Substitutions in a nanobody directed at a sigma-70 region 4 domain protein

An aspartate sits amid a helical surface of the target, an RNA polymerase sigma-70 region 4 domain-containing protein, with polar side chains to one side and aliphatic ones to the other. The binder modelled against this surface is a nanobody. All structures and binding outcomes described here come from computation, and none has been measured.

Target sequence: MTREKLEEYKSKKDEIHELQQKLQHLGEGDSLIGNDVILDYQTGYPRPQSIVGYDYLKEQHLKNKWQHNLDKLTVECIEVELWIEEIPDSLTRRIFRMRYIDGKSQEEVGKAVHMSQSNVSRKIENYINLHKMHKKV

Starting nanobody sequence: EVQLVESGGGLVQPGGSLTLSCAASGFTFIPELFAWYRQAPGKKRELVAGVTSQGIPFYMDSVKGRFTISRDNAKNSVYLQMNSLRAEDTAVYYCAAAEYITLTFDYWGQGTLVTVSS

The predicted pose of the binder on its target:
């Protein structure tokens, strides 16, 4: 677990929410695209419009890209959450949860756990550096 | 109606292996997330592993390198291969499913007991 992954968690959660809204909104607008058959004025026979085919392929590409990004971001956020919840020391675990999951400032965390901001910062740095060196379990 | 049925639990020695299976039925959609949870007596239920509909897995740290999750969307089945089992892996294992990628699961199985003991 790196500092960068911890610091990116909140932005990734926000992007997940945005992608969920985009995927939901696209489904609401899709009823006007696609399955309509438009008569060819010259022949009178039904034919698919090239507009329908174009819109469908563009729409499927967007859905696939957004779904892939959503899956990737969600797994990345879950890995942060699991790493924090597996911290054995209760005080350290509370500090990391408040700081990175709840999005509290180091000063706000300090108030909640009765520590100075500088001591909160040092405890975070020390824990990350200890586990960045890949000590056992 | 949705049903998740776990199987493959049992008694195994430390260092041994088990494969858990979860058969899902009654879904009208492909769940975006399947997961395995476990609960030891007197402890809170904890996430063990999960897998997205695109096959992207994630694991709790204590099982990384020992456990492998997979899913078969055509069969609506989820598997947990458990290797190098330890006494602390003793728990009831639950299969869970979510329609959307979230850790708030709406569908749960009944559980299968895994006991790791000499």
């Amino acid at each position: 677990m790196t500092r960068e992954k911890l610091e990116e968690y909140k932005s990734k959660k926000d992007e997940i929410h945005e992608l969920q809204q985009k995927l939901q909104h696209l489904g609401e607008g899709d009823s006007l695209i696609g399955n309509d058959v438009i008569l060819d004025y010259q022949t009178g026979y039904p034919r698919p419009q090239s507009i329908v085919g174009y819109d469908y392929l563009k729409e499927q590409h967007l859905k696939n890209k957004w779904q892939h990004n959503l899956d990737k971001l969600t797994v990345e956020c879950i890995e942060v959450e699991l790493w924090i919840e597996e911290i054995p020391d209760s005080l350290t675990r509370r500090i990391f949860r408040m700081r990175y999951i709840d999005g509290k400032s180091q000063e706000e965390v300090g108030k909640a756990v009765h520590m100075s901001q500088s001591n909160v910062s040092r405890k975070i740095e020390n824990y990350i550096n200890l586990h960045k060196m890949h000590k056992k379990v | 109606e949705v049903q998740l049925v776990e199987s493959g639990g049992g008694l195994v020695q430390p260092g041994g292996s088990l494969t858990l299976s979860c058969a899902a039925s009654g879904f009208t959609f492909i769940p975006e997330l399947f997961a395995w949870y476990r609960q030891a007596p007197g402890k809170k239920r904890e996430l063990v592993a999960g897998v997205t509909s695109q096959g992207i897995p994630f694991y709790m740290d204590s099982v990384k390198g020992r456990f492998t999750i997979s899913r078969d969307n055509a069969k609506n089945s989820v598997y947990l291969q458990m290797n190098s089992l330890r006494a602390e892996d003793t728990a009831v294992y639950y299969c869970a499913a979510a329609e959307y990628i979230t850790l708030t699961f709406d569908y749960w199985g009944q559980g299968t007991l895994v006991t790791v003991s000499s």

In the starting model, the binder's CDR2 lies along a helix, with Thr52 against target Asp71, Gln54 against target His68, Ile56 on target Val75, and Phe58 across target Val75 and Ile78. From CDR3, Ile101 meets target Asp71 and Thr74, and Leu103 meets target Ile78. Framework Leu47 rests on target Leu82, while framework Met60 and the backbone of Asp61 engage target Glu86. Binder Glu32 and Asp61 bring negative charge close to target Asp71 and Glu86, respectively. Each mutant is made from, and compared with, the best design so far, called the incumbent.

Changing binder threonine 52 to tryptophan is predicted to be deleterious. The threonine fits against target Asp71, whereas the mutant cannot be placed reliably on the target. The indole may be too large for a position so close to the helix. The starting design remains the incumbent.

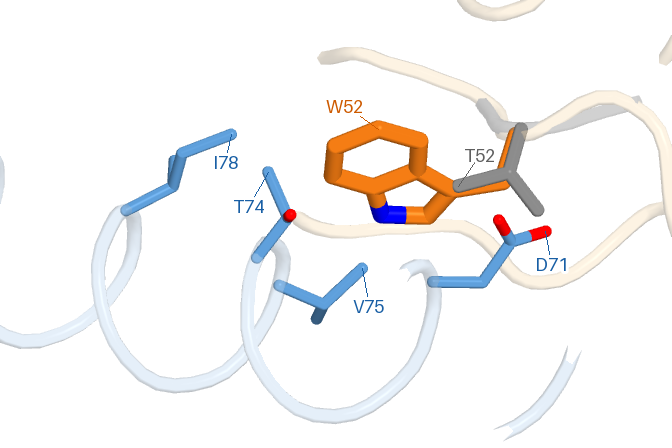
Threonine 52 to tryptophan, overlaid on the incumbent's pose, with the old side chain gray, the new one orange, and target Asp71, Thr74, Val75 and Ile78 blue. Throughout, dashed lines are the polar contacts of just the one model drawn; a bond that most other predictions lack is treated as absent in the text.

Serine 53 to glutamine, in CDR2, is computed to be favorable. The serine only grazes target Asp71, and the glutamine only grazes target Gln67 and Asp71. The gains appear next door: binder Thr52 and the backbone of Gln54 now hydrogen-bond to target Asp71, and Gln54 also leans on target Gln67. The substitution may therefore act by settling the loop around the carboxylate. This mutant becomes the incumbent.

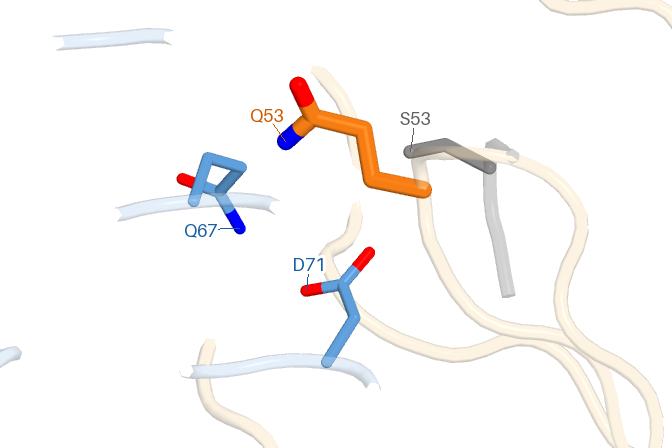
Serine 53 to glutamine, with target Gln67 and Asp71.

Isoleucine 101 to leucine, in CDR3, is predicted to be neutral. Leucine keeps the contact with target Thr74 and adds target Asp71, but binder Gln54 loses its packing against target Gln67 and its backbone bond to Asp71. Gain and loss plausibly cancel, and isoleucine stays.

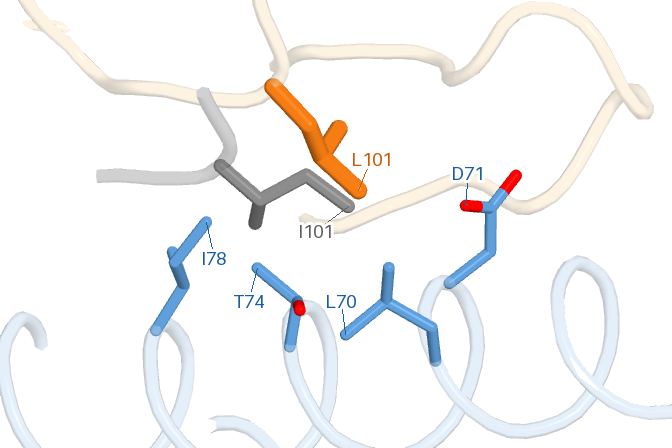
Isoleucine 101 to leucine, with target Leu70, Asp71, Thr74 and Ile78.

With threonine 52 to serine and glutamine 54 to leucine, predicted binding is much weaker. In the incumbent, both CDR2 residues hydrogen-bond to target Asp71, and Gln54 also lies against target Gln67 and His68. The mutant has no dependable binding mode. Serine keeps a hydroxyl but lacks the methyl that may orient it, while leucine removes an amide; this mutant cannot separate the two effects. Neither substitution is kept.

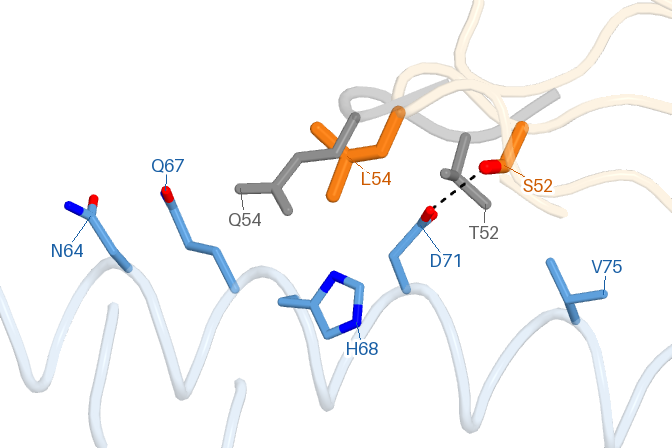
Threonine 52 to serine and glutamine 54 to leucine, with target Gln67, His68 and Asp71.

Leucine 33 to isoleucine, in CDR1, leaves predicted binding essentially unchanged. Leucine brushes target Ile78, and its isomer brushes target Thr74 as well. Such marginal contacts probably contribute little, and the incumbent stands.

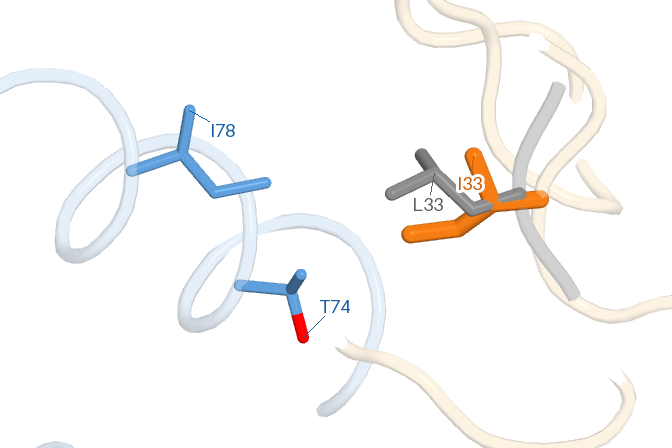
Leucine 33 to isoleucine, with target Thr74 and Ile78.

Threonine 52 to asparagine, paired with glutamine 54 to leucine, is computed to be highly unfavorable. The incumbent's hydrogen-bonded fit around target Asp71 gives way to an uncertain placement. Asparagine can donate hydrogen bonds, but its reach and shape may not suit this spot, and the leucine could also contribute. The pair is discarded.

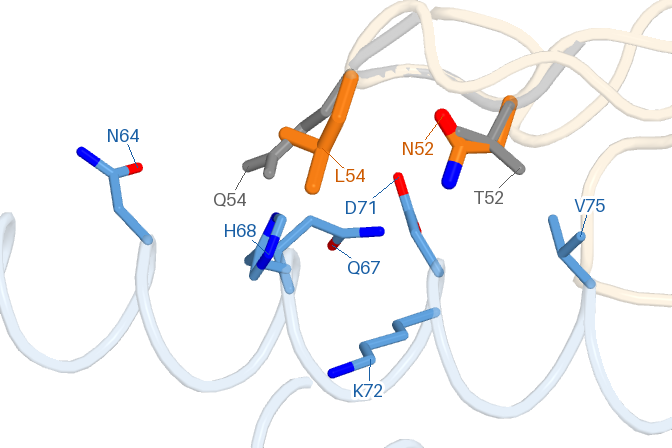
Threonine 52 to asparagine and glutamine 54 to leucine, overlaid on the incumbent's pose near target Gln67, His68 and Asp71.

Isoleucine 56 to leucine together with threonine 102 to aspartate is predicted to be beneficial. In CDR2, Ile56 contacts target Asp71, Lys72 and Val75, and Leu56 retains Lys72 and Val75. Position 102, in CDR3, makes no persistent contact before or after. The contacts do not explain the gain, and neither substitution can be credited alone. Both pass into the incumbent.

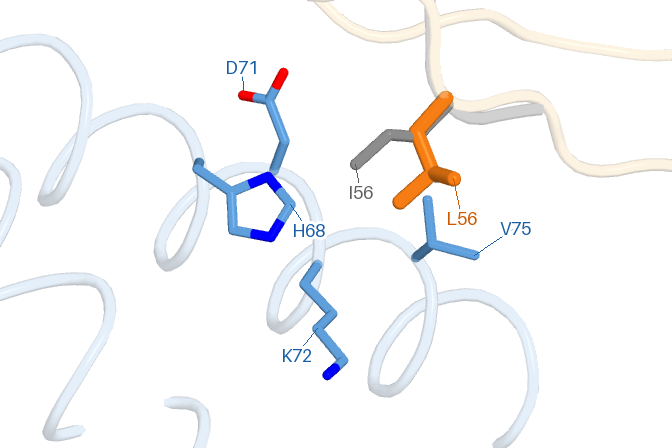
Isoleucine 56 to leucine, with target His68, Asp71, Lys72 and Val75.

Phenylalanine 58 to tryptophan with isoleucine 101 to leucine is predicted to be strongly deleterious. In the incumbent, Phe58 covers target Val75 and Ile78, and Ile101 touches target Leu70 and Thr74; the mutant finds no convincing position. Because leucine 101 alone is neutral in an earlier background, the larger ring is the likelier cause, perhaps through crowding. Both substitutions are dropped.

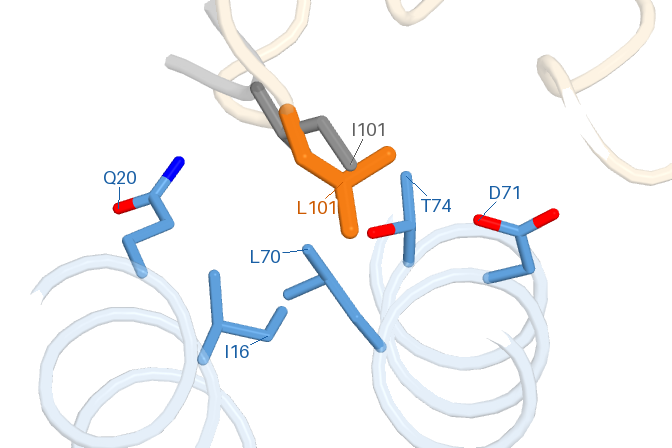
Isoleucine 101 to leucine, overlaid on the incumbent's pose near target Ile16, Gln20, Leu70, Asp71 and Thr74.

For leucine 56 to phenylalanine with leucine 103 to glycine, predicted binding is far weaker. Binder Leu56 rests on target Lys72 and Val75, and binder Leu103 on target Ile78, but the mutant complex is too uncertain to interpret. Glycine removes a hydrophobic side chain and may loosen CDR3, while phenylalanine may overfill the space beside CDR2. The incumbent is retained.

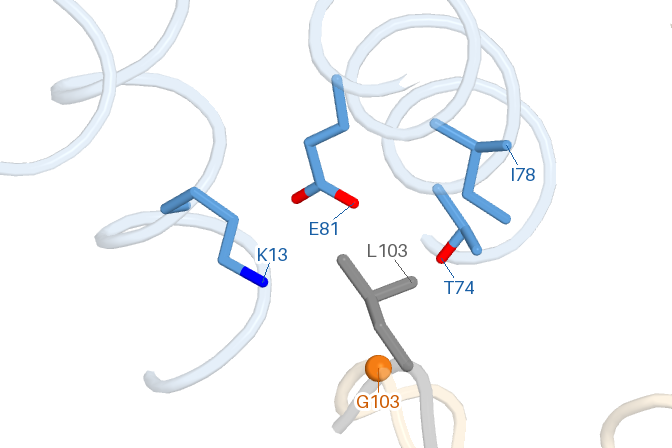
Leucine 103 to glycine, overlaid on the incumbent's pose near target Lys13, Thr74, Ile78 and Glu81.

Glutamate 32 to glutamine with isoleucine 101 to valine gives stronger predicted binding. In CDR1, Gln32 preserves the glutamate's hydrogen bond to target Gln67 without placing a negative charge beside target Asp71. In CDR3, Val101 keeps target Thr74, trades target Leu70 for Ile16 and Gln20, and bonds to that glutamine through its backbone. Binder Leu56 also comes against target Asp71. Relief of repulsion and a closer approach of CDR3 are both plausible causes. The pair is carried forward.

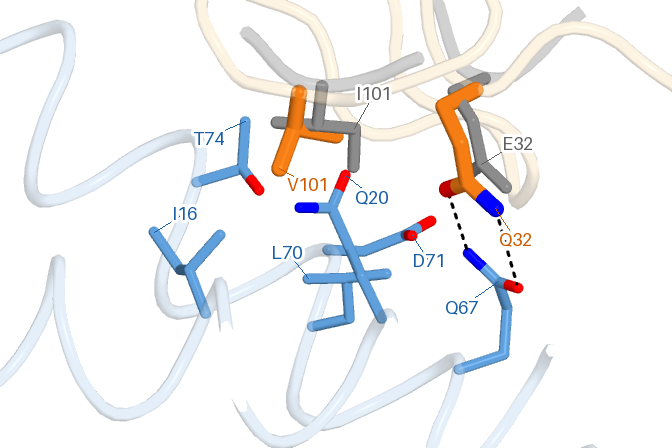
Glutamate 32 to glutamine and isoleucine 101 to valine, with target Ile16, Gln20, Gln67, Asp71 and Thr74.

Threonine 52 to leucine with glutamine 54 to histidine is computed to be very unfavorable. Leu52 touches target Asp71, Thr74 and Val75 but lacks the threonine's hydrogen bond. His54 keeps target Gln67 and bonds to Asp71, though no longer through the backbone. The nanobody shifts, and binder Gln32 and Gln53 lose their hold on target Gln67. Neither the added packing nor the separation of binder Asp61 from target Glu86 appears to repay the disturbed polar contacts. The mutant is set aside.

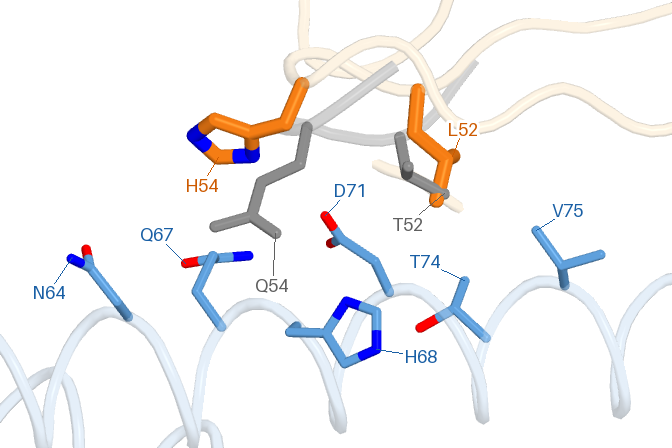
Threonine 52 to leucine and glutamine 54 to histidine, with target Gln67, Asp71, Thr74 and Val75.

Phenylalanine 58 to proline with tyrosine 100 to methionine is predicted to be deleterious. Pro58 still meets target Val75 and Ile78, and Met100, in CDR3, presses on target Gln20 where tyrosine only skims Gln20 and Gln24. Binder Leu33, Thr52 and Leu103 gain contact with target Ile78, Thr74 and Glu81, respectively, but binder Val101 loses its backbone bond to target Gln20. Losing that bond or the broad aromatic surface may outweigh the gains. The incumbent stays.

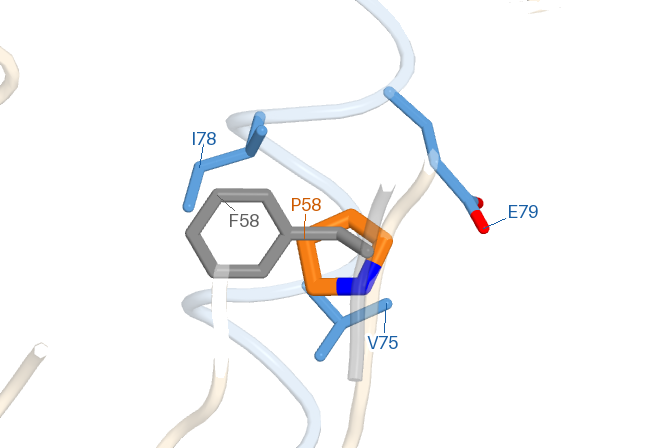
Phenylalanine 58 to proline, with target Val75, Ile78 and Glu79.

Glutamine 53 to arginine with glutamine 54 to leucine is predicted to be neutral. Arg53 adds a hydrogen bond to the existing contact with target Gln67. Leu54 keeps the glutamine's packing and its backbone bond to target Asp71, and adds target His68. Binder Tyr100 also bonds to target Gln24, yet these additions bring no net advantage, and the pair is not adopted. The tolerance of leucine here suggests that position 52 drives the losses in the earlier Leu54 mutants, although the backgrounds differ.

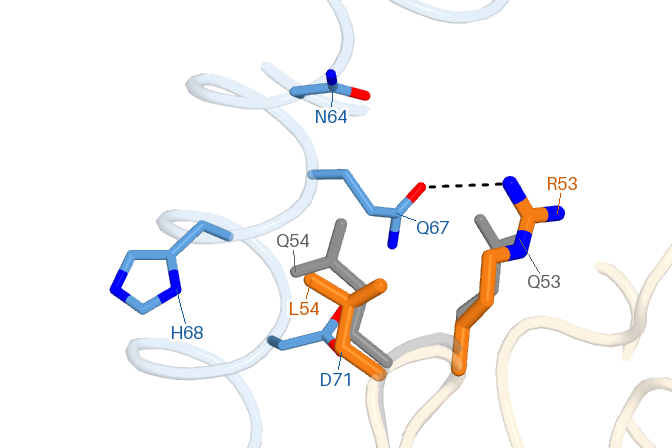
Glutamine 53 to arginine and glutamine 54 to leucine, with target Asn64, Gln67, His68 and Asp71.

Proline 57 to threonine makes no appreciable difference to predicted binding. Either CDR2 residue lies at the very edge of contact with target Val75, so the proline ring seems dispensable. With nothing gained, proline remains.

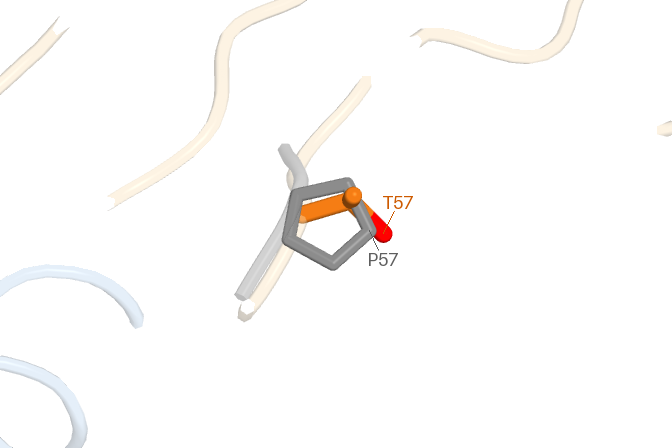
Proline 57 to threonine, with no target residue near enough to be drawn.

Combining glutamine 53 to isoleucine with proline 57 to threonine is computed to be neutral. Isoleucine lies against target Gln67 as glutamine does, position 57 stays peripheral, and binder Leu33 gains contact with target Thr74. An amide at position 53 thus appears unnecessary. The incumbent is unchanged.

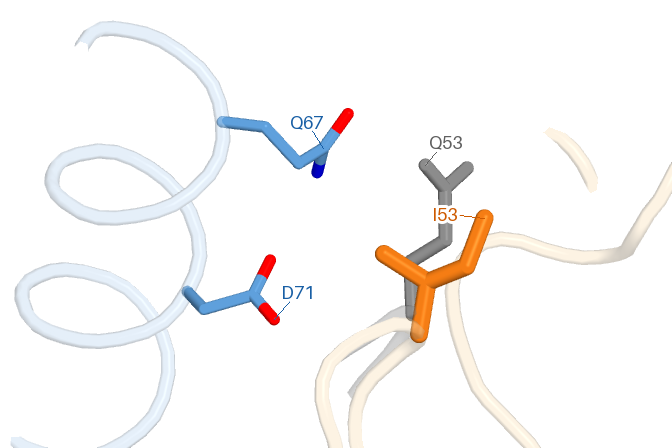
Glutamine 53 to isoleucine, with target Gln67 and Asp71.

Tyrosine 100 to methionine alone is predicted to be neutral. Glancing contact with target Gln20 and Gln24 becomes firmer packing on Gln20, without benefit, and tyrosine is kept. This points to proline 58 as the liability in the earlier double mutant.

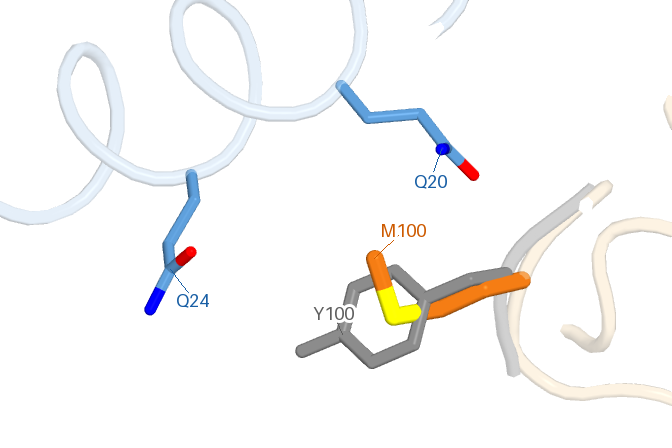
Tyrosine 100 to methionine, with target Gln20 and Gln24.

With threonine 52 to arginine and leucine 56 to glutamate, predicted binding is much weaker. In the incumbent, Thr52 bonds to target Asp71, and Leu56 spans target Asp71, Lys72 and Val75. Although the new charges look complementary to target Asp71 and Lys72, no trustworthy arrangement emerges. Arginine may be too long, and glutamate may be poorly suited to lying against valine. Neither is retained.

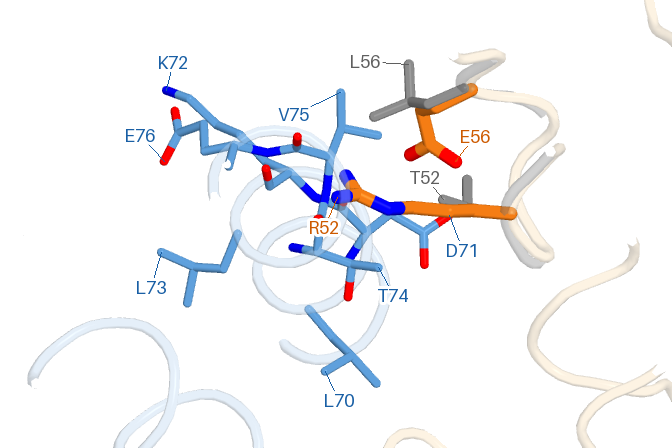
Threonine 52 to arginine and leucine 56 to glutamate, overlaid on the incumbent's pose near target Asp71, Lys72 and Val75.

The best design overall carries Gln32, Gln53, Leu56, Val101 and Asp102. Its predicted binding is far stronger than that of the starting nanobody, and its interface is modelled with moderate confidence.

Final nanobody sequence: EVQLVESGGGLVQPGGSLTLSCAASGFTFIPQLFAWYRQAPGKKRELVAGVTQQGLPFYMDSVKGRFTISRDNAKNSVYLQMNSLRAEDTAVYYCAAAEYVDLTFDYWGQGTLVTVSS

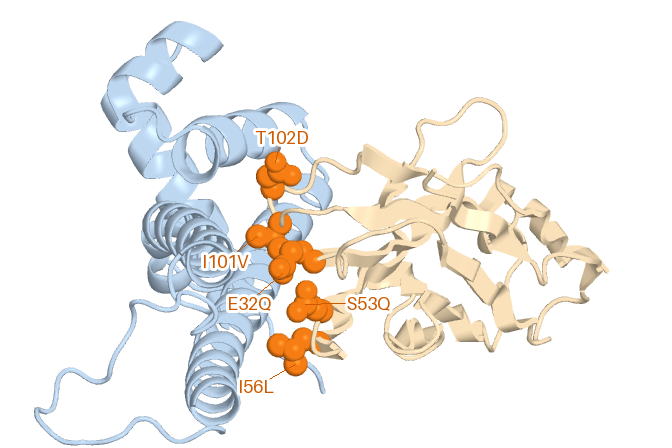
The final complex, with the target pale blue, the binder pale orange, and side chains that differ from the start as orange spheres.

The predictions favor a binder that surrounds target Asp71 with uncharged hydrogen-bonding groups, namely threonine at position 52 and the backbone at position 54. Every mutant that replaces Thr52 has weaker predicted binding, although only tryptophan is tested alone. The side chains at binder positions 53 and 54 are more permissive, and can be polar or aliphatic where they lie against target Gln67. A neutral amide at position 32, bonded to target Gln67, is favored jointly with a compact valine at position 101, which meets target Ile16, Gln20 and Thr74.

Along the hydrophobic strip of target Val75, Ile78 and Leu82, the favored design presents leucine at position 56, phenylalanine at 58 and leucine at 103. Framework Leu47 and the backbone bond from binder Asp61 to target Glu86 complete the interface, but are never varied. The predictions argue against bulk or loss of the threonine's hydrogen bond at position 52, and against proline at 58. On the weaker evidence of paired substitutions, they also disfavor an acid at 32, phenylalanine or glutamate at 56, tryptophan at 58 and glycine at 103. The substitutions tried at peripheral positions 33, 57 and 100 offer no predicted gain.